The problem at this site is to cover exposed hydrophobic side chains while also satisfying the polar groups around them. The target is a bacterial Rieske domain-containing protein. Its loops present tryptophan, leucine, proline and histidine side chains, with glutamates on the neighboring helix and strands. The binder is a 67-residue minibinder with three helices. All structures and binding effects here are computed by a predictive model, not measured.

Target: MSTGNMVDVARAGDLAPNRALKIEVESQDIALVRCDEGFFAIGNRCSHADVDLSEGEVEGCAIECWLHGSQFDLRTGEPLSLPALQPVPIYRVDVVGDGDDARVWIDPTPQLHSSSE

Starting binder: SFSERQLGFLKFYAENGQEKMIETTLKLAGDDILTKEQKKEFKKQLKSFYKRQIKRYKKYKKEEENQ

A model of the two together, with the target as the first chain:
Amino acid sequence: MSTGNMVDVARAGDLAPNRALKIEVESQDIALVRCDEGFFAIGNRCSHADVDLSEGEVEGCAIECWLHGSQFDLRTGEPLSLPALQPVPIYRVDVVGDGDDARVWIDPTPQLHSSSE
Amino acid sequence: SFSERQLGFLKFYAENGQEKMIETTLKLAGDDILTKEQKKEFKKQLKSFYKRQIKRYKKYKKEEENQ
Repeated sequence: MSTGNMVDVARAGDLAPNRALKIEVESQDIALVRCDEGFFAIGNRCSHADVDLSEGEVEGCAIECWLHGSQFDLRTGEPLSLPALQPVPIYRVDVVGDGDDARVWIDPTPQLHSSSE
Repeated sequence: SFSERQLGFLKFYAENGQEKMIETTLKLAGDDILTKEQKKEFKKQLKSFYKRQIKRYKKYKKEEENQ
């Protein structure tokens, strides 16, 4: 079910591959992450520690917290390594247009498996 | 590039070395939350993690010296 709450947050070309960007949408800090498979959006707070995930290292379709090395799957938000034991929220991302001038849109409502709503 | 906070921790990791950072992290971050089995797995992860972070810092310092 689609919603009408998508927010235009970035130009695709402004985020290099294997990089992350901190985005604030409706009072939520979101990490917009680009990997070889495209753009993903997850909650920016590591579930184990008060650290911005957007400052982490992107490898494959995962991002690694720089404090203690918790890795999170960009597609599901699930921790892939310790010490994190809880997922981070994930957000729908649409990329509209072609190439570097495409616009990146985020629905700031977390997806159902990350929240009851 | 690294944030100032991140650079501070990377420097700290490199100054202490892999083994000390593993020991410190297991004591402080692996406390009552993790089971004994999870602590063993966490230790394996930390060996790889700190080796990579120290290597990243050393590479950063070499590049800074060449500017």

Every substitution is in the binder, and target residues are labeled as such. Each variant is built from and compared with the current lead, which at first is the starting binder.

## Step 1: L46→F

The model says L46→F leaves the interface intact. In helix 3, both leucine and phenylalanine only graze target H68, so the ring finds little extra to cover. Binder Q45 also stops packing against target L82. The lead keeps L46.

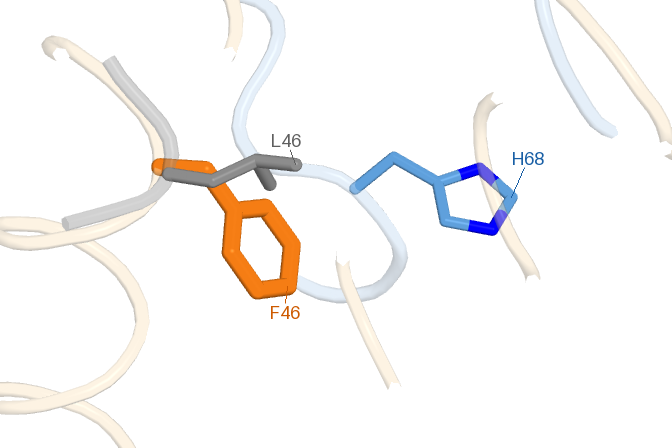
L46→F beside target H68, with the old side chain gray, the new one orange and target residues blue. Each close-up shows one of several predicted models, with close polar atoms joined by dashes; some don't hold up in repeat predictions, and the text doesn't count them.

## Step 2: Q45→W

After Q45→W, the interface is predicted to be less stable. In helix 3, Q45 lies against target S81 and L82 and hydrogen-bonds to the latter's backbone. The variant cannot be placed reliably, but a rigid indole probably fits poorly where a flexible amide reaches the backbone. Q45 stays.

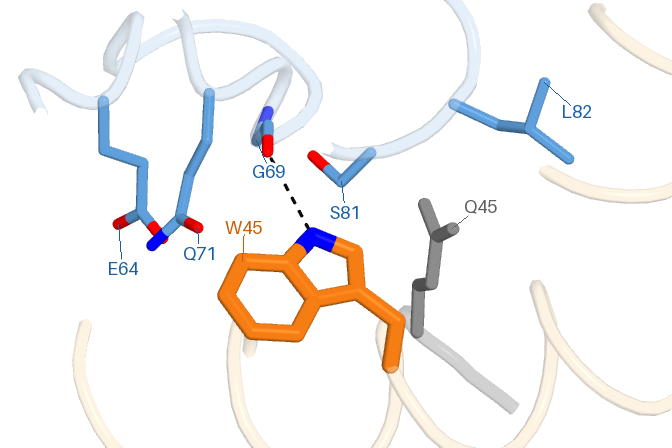
Q45→W with target E64, G69, Q71, S81 and L82.

## Step 3: F9→V, E41→R, F49→Y

Between the current lead and the F9→V, E41→R, F49→Y variant, the lead is by far the better predicted binder. F9 in helix 1 covers target W66 and L67. In helix 3, E41 touches target L82, while F49 spans target E64 and W66 through G69. Losing a ring or burying a hydroxyl could each be costly, but with simultaneous changes and an uncertain pose, no single cause stands out. None is kept.

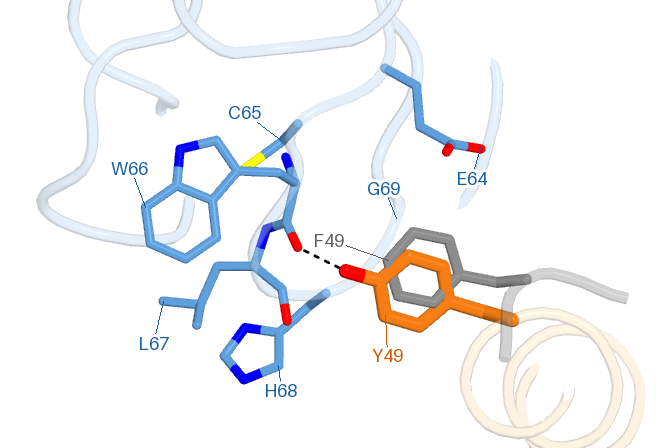
F49→Y with target E64, C65, W66, L67, H68 and G69.

## Step 4: I33→L

For I33→L, we'd expect binding on par with the current lead's. This loop isoleucine brushes target L85, and leucine makes no lasting contact. Binder L34 also leaves target L85, and binder Q38 and E41 leave target L82, suggesting that these contacts contribute little. I33 stays.

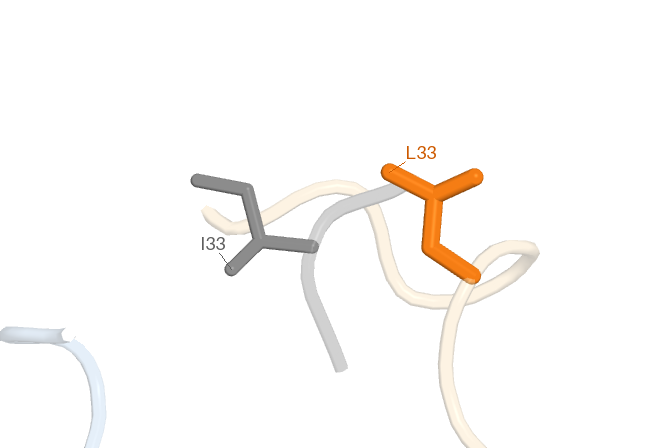
I33→L, with the old binder laid onto the new pose and no target residue near enough to draw.

## Step 5: S3→A

The modeled complex suggests that S3→A greatly loosens binding, and the pose becomes uncertain. S3 only skims target E55, which hardly explains the loss. Serine often caps the start of a helix, so its hydroxyl may steady helix 1. S3 stays.

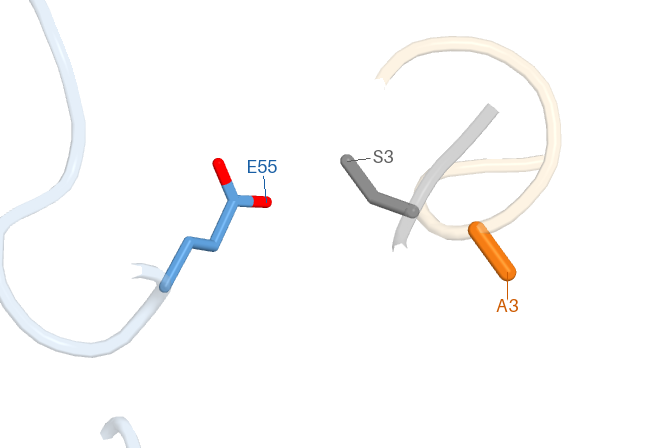
S3→A near target E55, with the variant laid onto the earlier design's pose.

## Step 6: Q38→D, Q45→V, L46→A

With Q38→D, Q45→V and L46→A, the binder is predicted to associate less readily. In the lead, these helix 3 residues touch target L82, S81 and, marginally, H68. The replacements are all shorter, and valine cannot make Q45's hydrogen bond. Lost reach is a reasonable guess, though no dependable pose confirms it. The lead is unchanged.

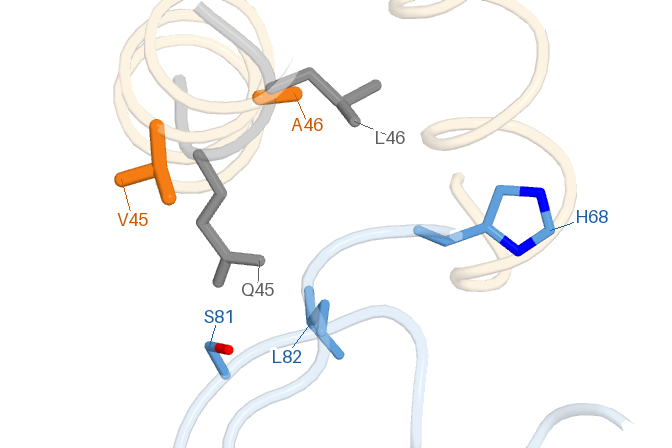
Q45→V and L46→A with target H68, S81 and L82.

## Step 7: Y13→F

According to the model, Y13→F neither strengthens nor weakens the interface. Y13 in helix 1 hydrogen-bonds to the backbone of target L67, whereas phenylalanine has no hydroxyl and makes no regular contact. The bond appears dispensable, perhaps because water can replace it. Y13 stays.

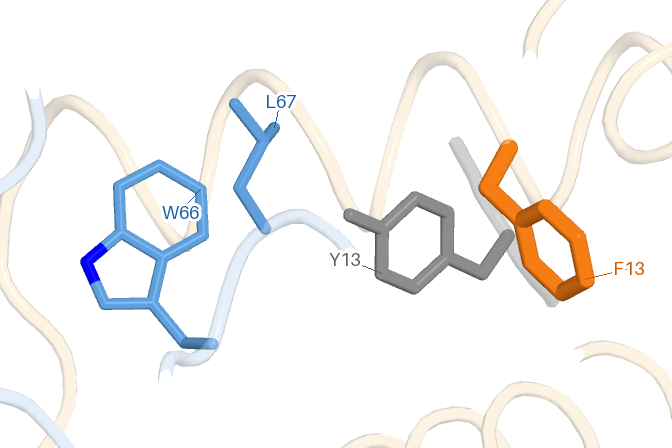
Y13→F with target W66 and L67.

## Step 8: Q6→R

The modeled interface after Q6→R is more stable. Q6 in helix 1 packs against target W66 and hydrogen-bonds to the backbone of target E55. Arginine does both and adds a salt bridge to target E57. Its long, positively charged side chain seems well suited to a tryptophan bordered by acids. This variant becomes the current lead.

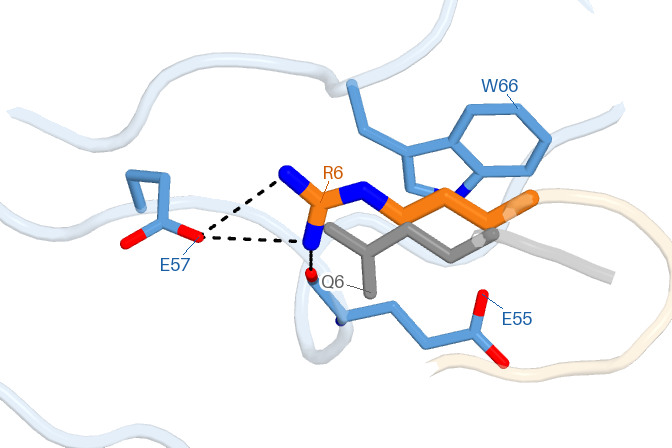
Q6→R with target E55, E57 and W66.

## Step 9: L28→E

Of the current lead and the L28→E variant, the variant is the better predicted binder. Neither side chain at this helix 2 position touches the target consistently, so contacts do not explain the gain. E28 is carried forward.

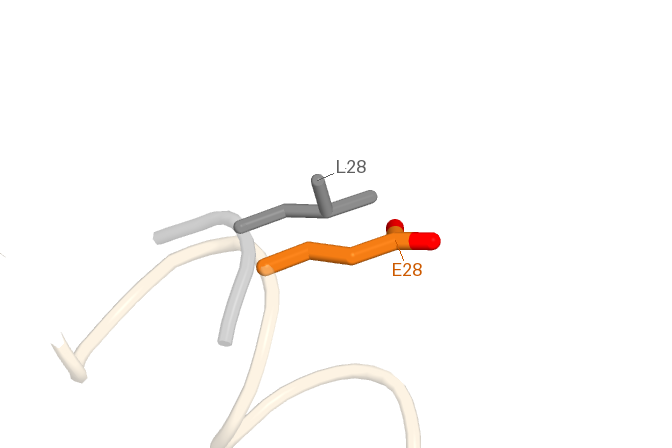
L28→E, with no target residue close enough to show.

## Step 10: L10→Y, T25→A, F42→Y

With L10→Y, T25→A and F42→Y, we'd expect stronger binding than the current lead's. Position 10 in helix 1 stays off the target, and position 25 in helix 2 goes from packing on target H68 to grazing it. In helix 3, Y42 keeps phenylalanine's contacts with target L82 and P83 and adds a hydrogen bond to the backbone of target H68.

Elsewhere, binder E28 now hydrogen-bonds to target H68, binder A29 meets target P83, and binder Q53 bonds to the backbone of target W66. The Y42 hydroxyl is an attractive explanation, but no substitution is tested alone. All three enter the lead.

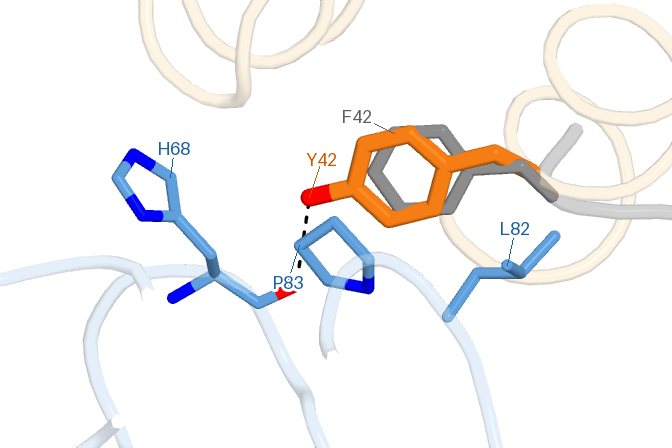
F42→Y with target H68, L82 and P83.

## Step 11: K36→E

The modeled complex suggests that K36→E does not change binding. Neither residue at this helix 3 position engages the target. Binder A29 and I33 settle against target H48, and binder L34 against target P83, without apparent benefit. K36 stays.

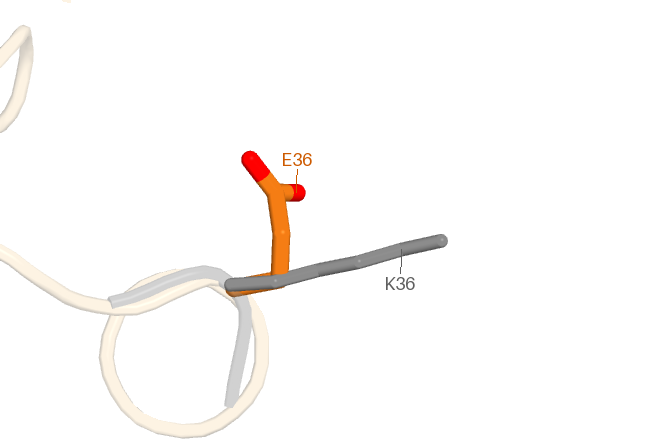
K36→E, with no target residue within drawing range.

## Step 12: I22→V

The I22→V variant is predicted to associate far less readily. Neither residue holds a target contact from helix 2, yet binder Q45 loses its packing on target S81 and L82, and binder Q53 its bond to target W66. Removing one carbon may disturb how the helices fit together. I22 stays.

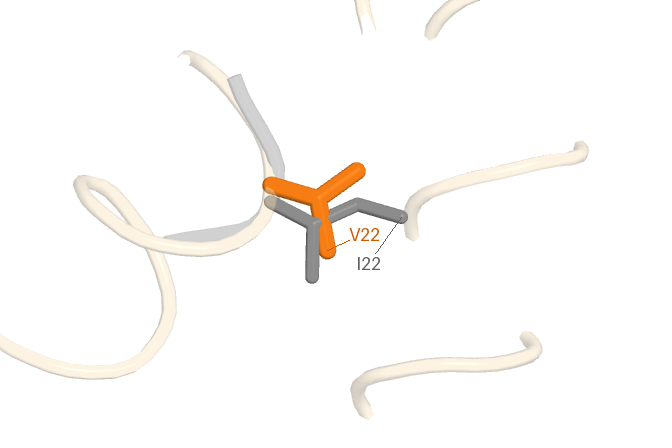
I22→V, with no target residue near enough to appear.

## Step 13: Q18→L, I33→L, L34→Y

The model says Q18→L, I33→L and L34→Y together weaken the interface sharply. Position 18 in helix 2 remains off the target, and L33 grazes target L85 but no longer target H48. In the loop, Y34 extends leucine's contact with target L85 to L82 and P83, bonding to the P83 backbone.

Meanwhile, binder A29 loses target P83 and binder Q45 loses target S81. Tyrosine may be displacing its neighbors, although the other substitutions could contribute. None is kept.

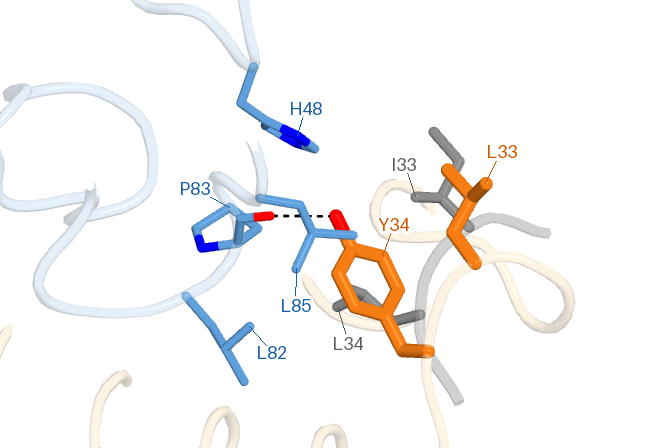
L34→Y and I33→L with target H48, L82, P83 and L85.

## Step 14: K62→E

After K62→E, the predicted interface is about as stable as before. Both residues sit clear of the target late in helix 3, where charge seems to matter little. K62 stays.

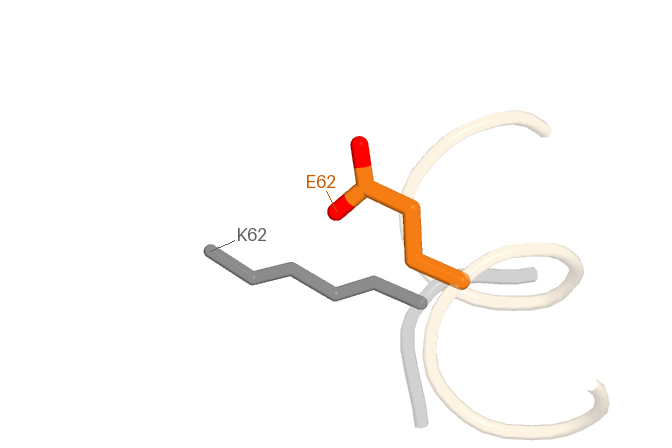
K62→E, with no target residue close enough to draw.

## Step 15: M21→E

Between the current lead and M21→E, the prediction strongly favors the lead. M21 in helix 2 has no regular target contact, and glutamate just brushes target H68. Binder Y10 gains a bond to the target W66 backbone, but binder Y42 loses its bond to target H68, while binder A29 and Q45 lose target P83 and S81, respectively. A charge here may upset the packing beside the histidine. M21 stays.

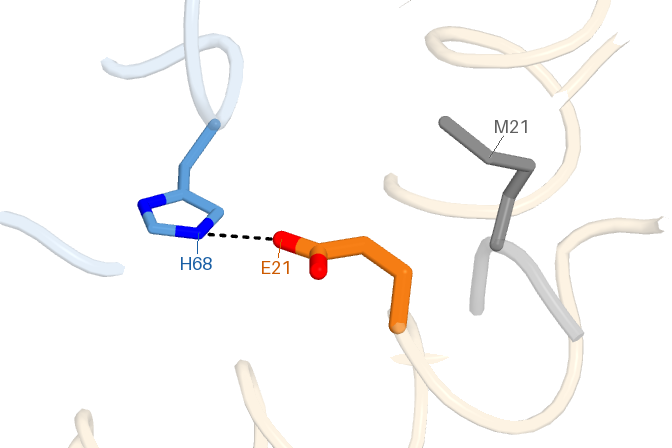
M21→E beside target H68.

## Step 16: E4→K

For E4→K, expected binding is comparable to the current lead's. Neither side chain engages the target from helix 1. Positive charge apparently needs a reachable partner to help, even near an acidic surface. E4 stays.

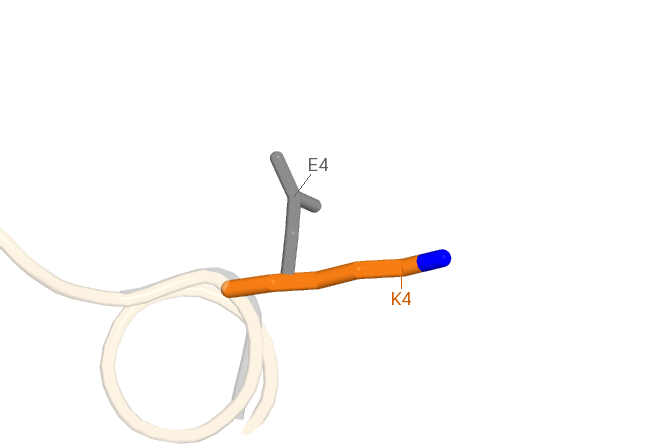
E4→K, with no target residue near enough to show.

## Step 17: F2→L

In the modeled complex, F2→L loosens binding considerably. Near the N-terminus, F2 lightly touches target E57. Leucine loses that contact, while binder L34 gains one with target P83. Such small changes do not account for so large a drop. F2 stays.

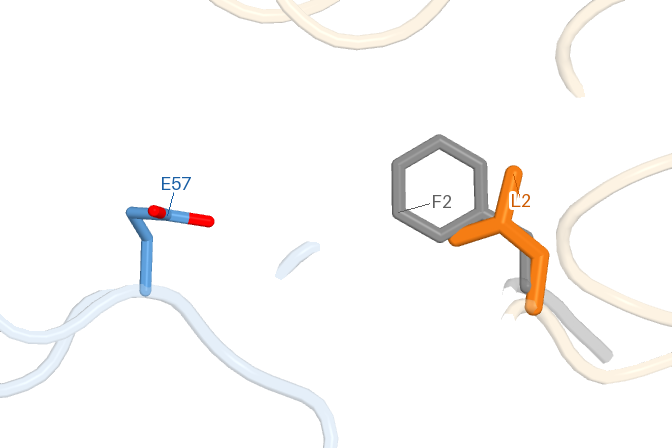
F2→L near target E57.

## Step 18: R6→M, Q45→R, R52→E

With R6→M, Q45→R and R52→E, predicted association is much poorer. M6 packs on target E55 and W66 but lacks arginine's backbone bond and its salt bridge to target E57. R45 trades target L82 for hydrogen bonds to target S81 and the G69 backbone. In helix 3, E52 gives up the salt bridge to target E64 and may repel it.

Binder R56 also loses target E64, F49 loses target L67, and Q53 loses target W66, while binder Y50 gains a bond to the target L67 backbone. Lost charge pairing is a likely cause, though it is not isolated. The lead stands.

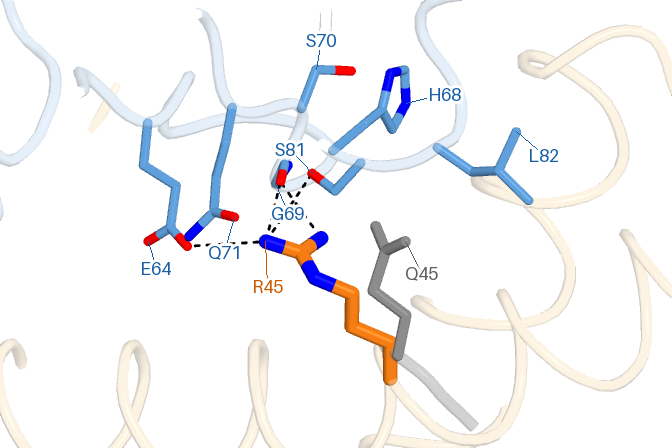
Q45→R with target E64, H68, G69, S70, Q71, S81 and L82.

## Step 19: F12→K

The model says F12→K leaves the interface much as it was. Neither residue at this helix 1 position has a lasting target contact, and the ring seems unnecessary. F12 stays.

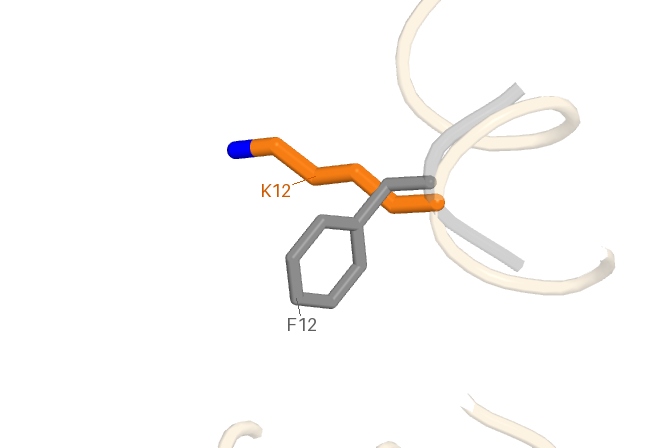
F12→K, with no target residue in drawing range.

## What this target wants

The best design comes from step 10 and carries Q6→R, L10→Y, T25→A, L28→E and F42→Y. It is predicted to bind far better than the starting binder, with a confidently modeled interface.

Final binder: SFSERRLGFYKFYAENGQEKMIETALKEAGDDILTKEQKKEYKKQLKSFYKRQIKRYKKYKKEEENQ

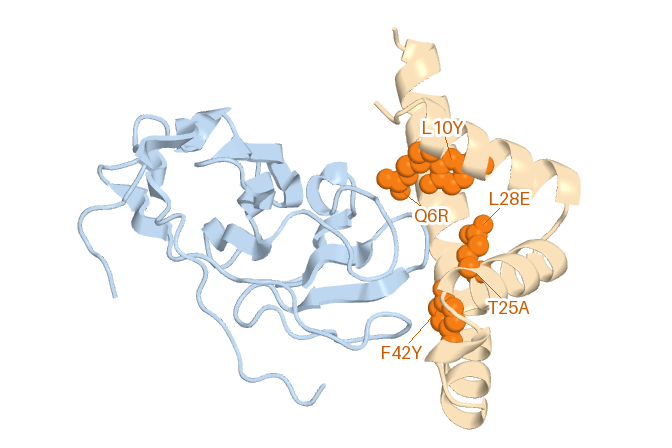
The final complex, with the target pale blue, the binder pale orange and side chains that differ from the start as orange spheres.

The predictions favor aromatic cover for the target loops: binder F9 and F49 over target W66 and L67, and binder Y42 over target L82 and P83. Around these rings, they favor polar groups that reach the target backbone, as binder R5, Q45, Q53 and the Y42 hydroxyl do. Binder E28 pairs with target H68, although its benefit appears before that bond does.

At the acidic edge, they favor arginines within reach of a glutamate: binder R6 with target E57, R52 with target E64, and R56 with both. R6 has the clearest support, since it is tested alone.

The predictions argue against tryptophan at binder position 45, against stripping away the salt bridges, and against chasing extra contacts around the position 34 loop. Binder F2, S3, M21 and I22 are best preserved despite having little or no target contact. Positions 4, 12, 36 and 62 tolerate the charged replacements tried, making them the safer places to adjust surface charge.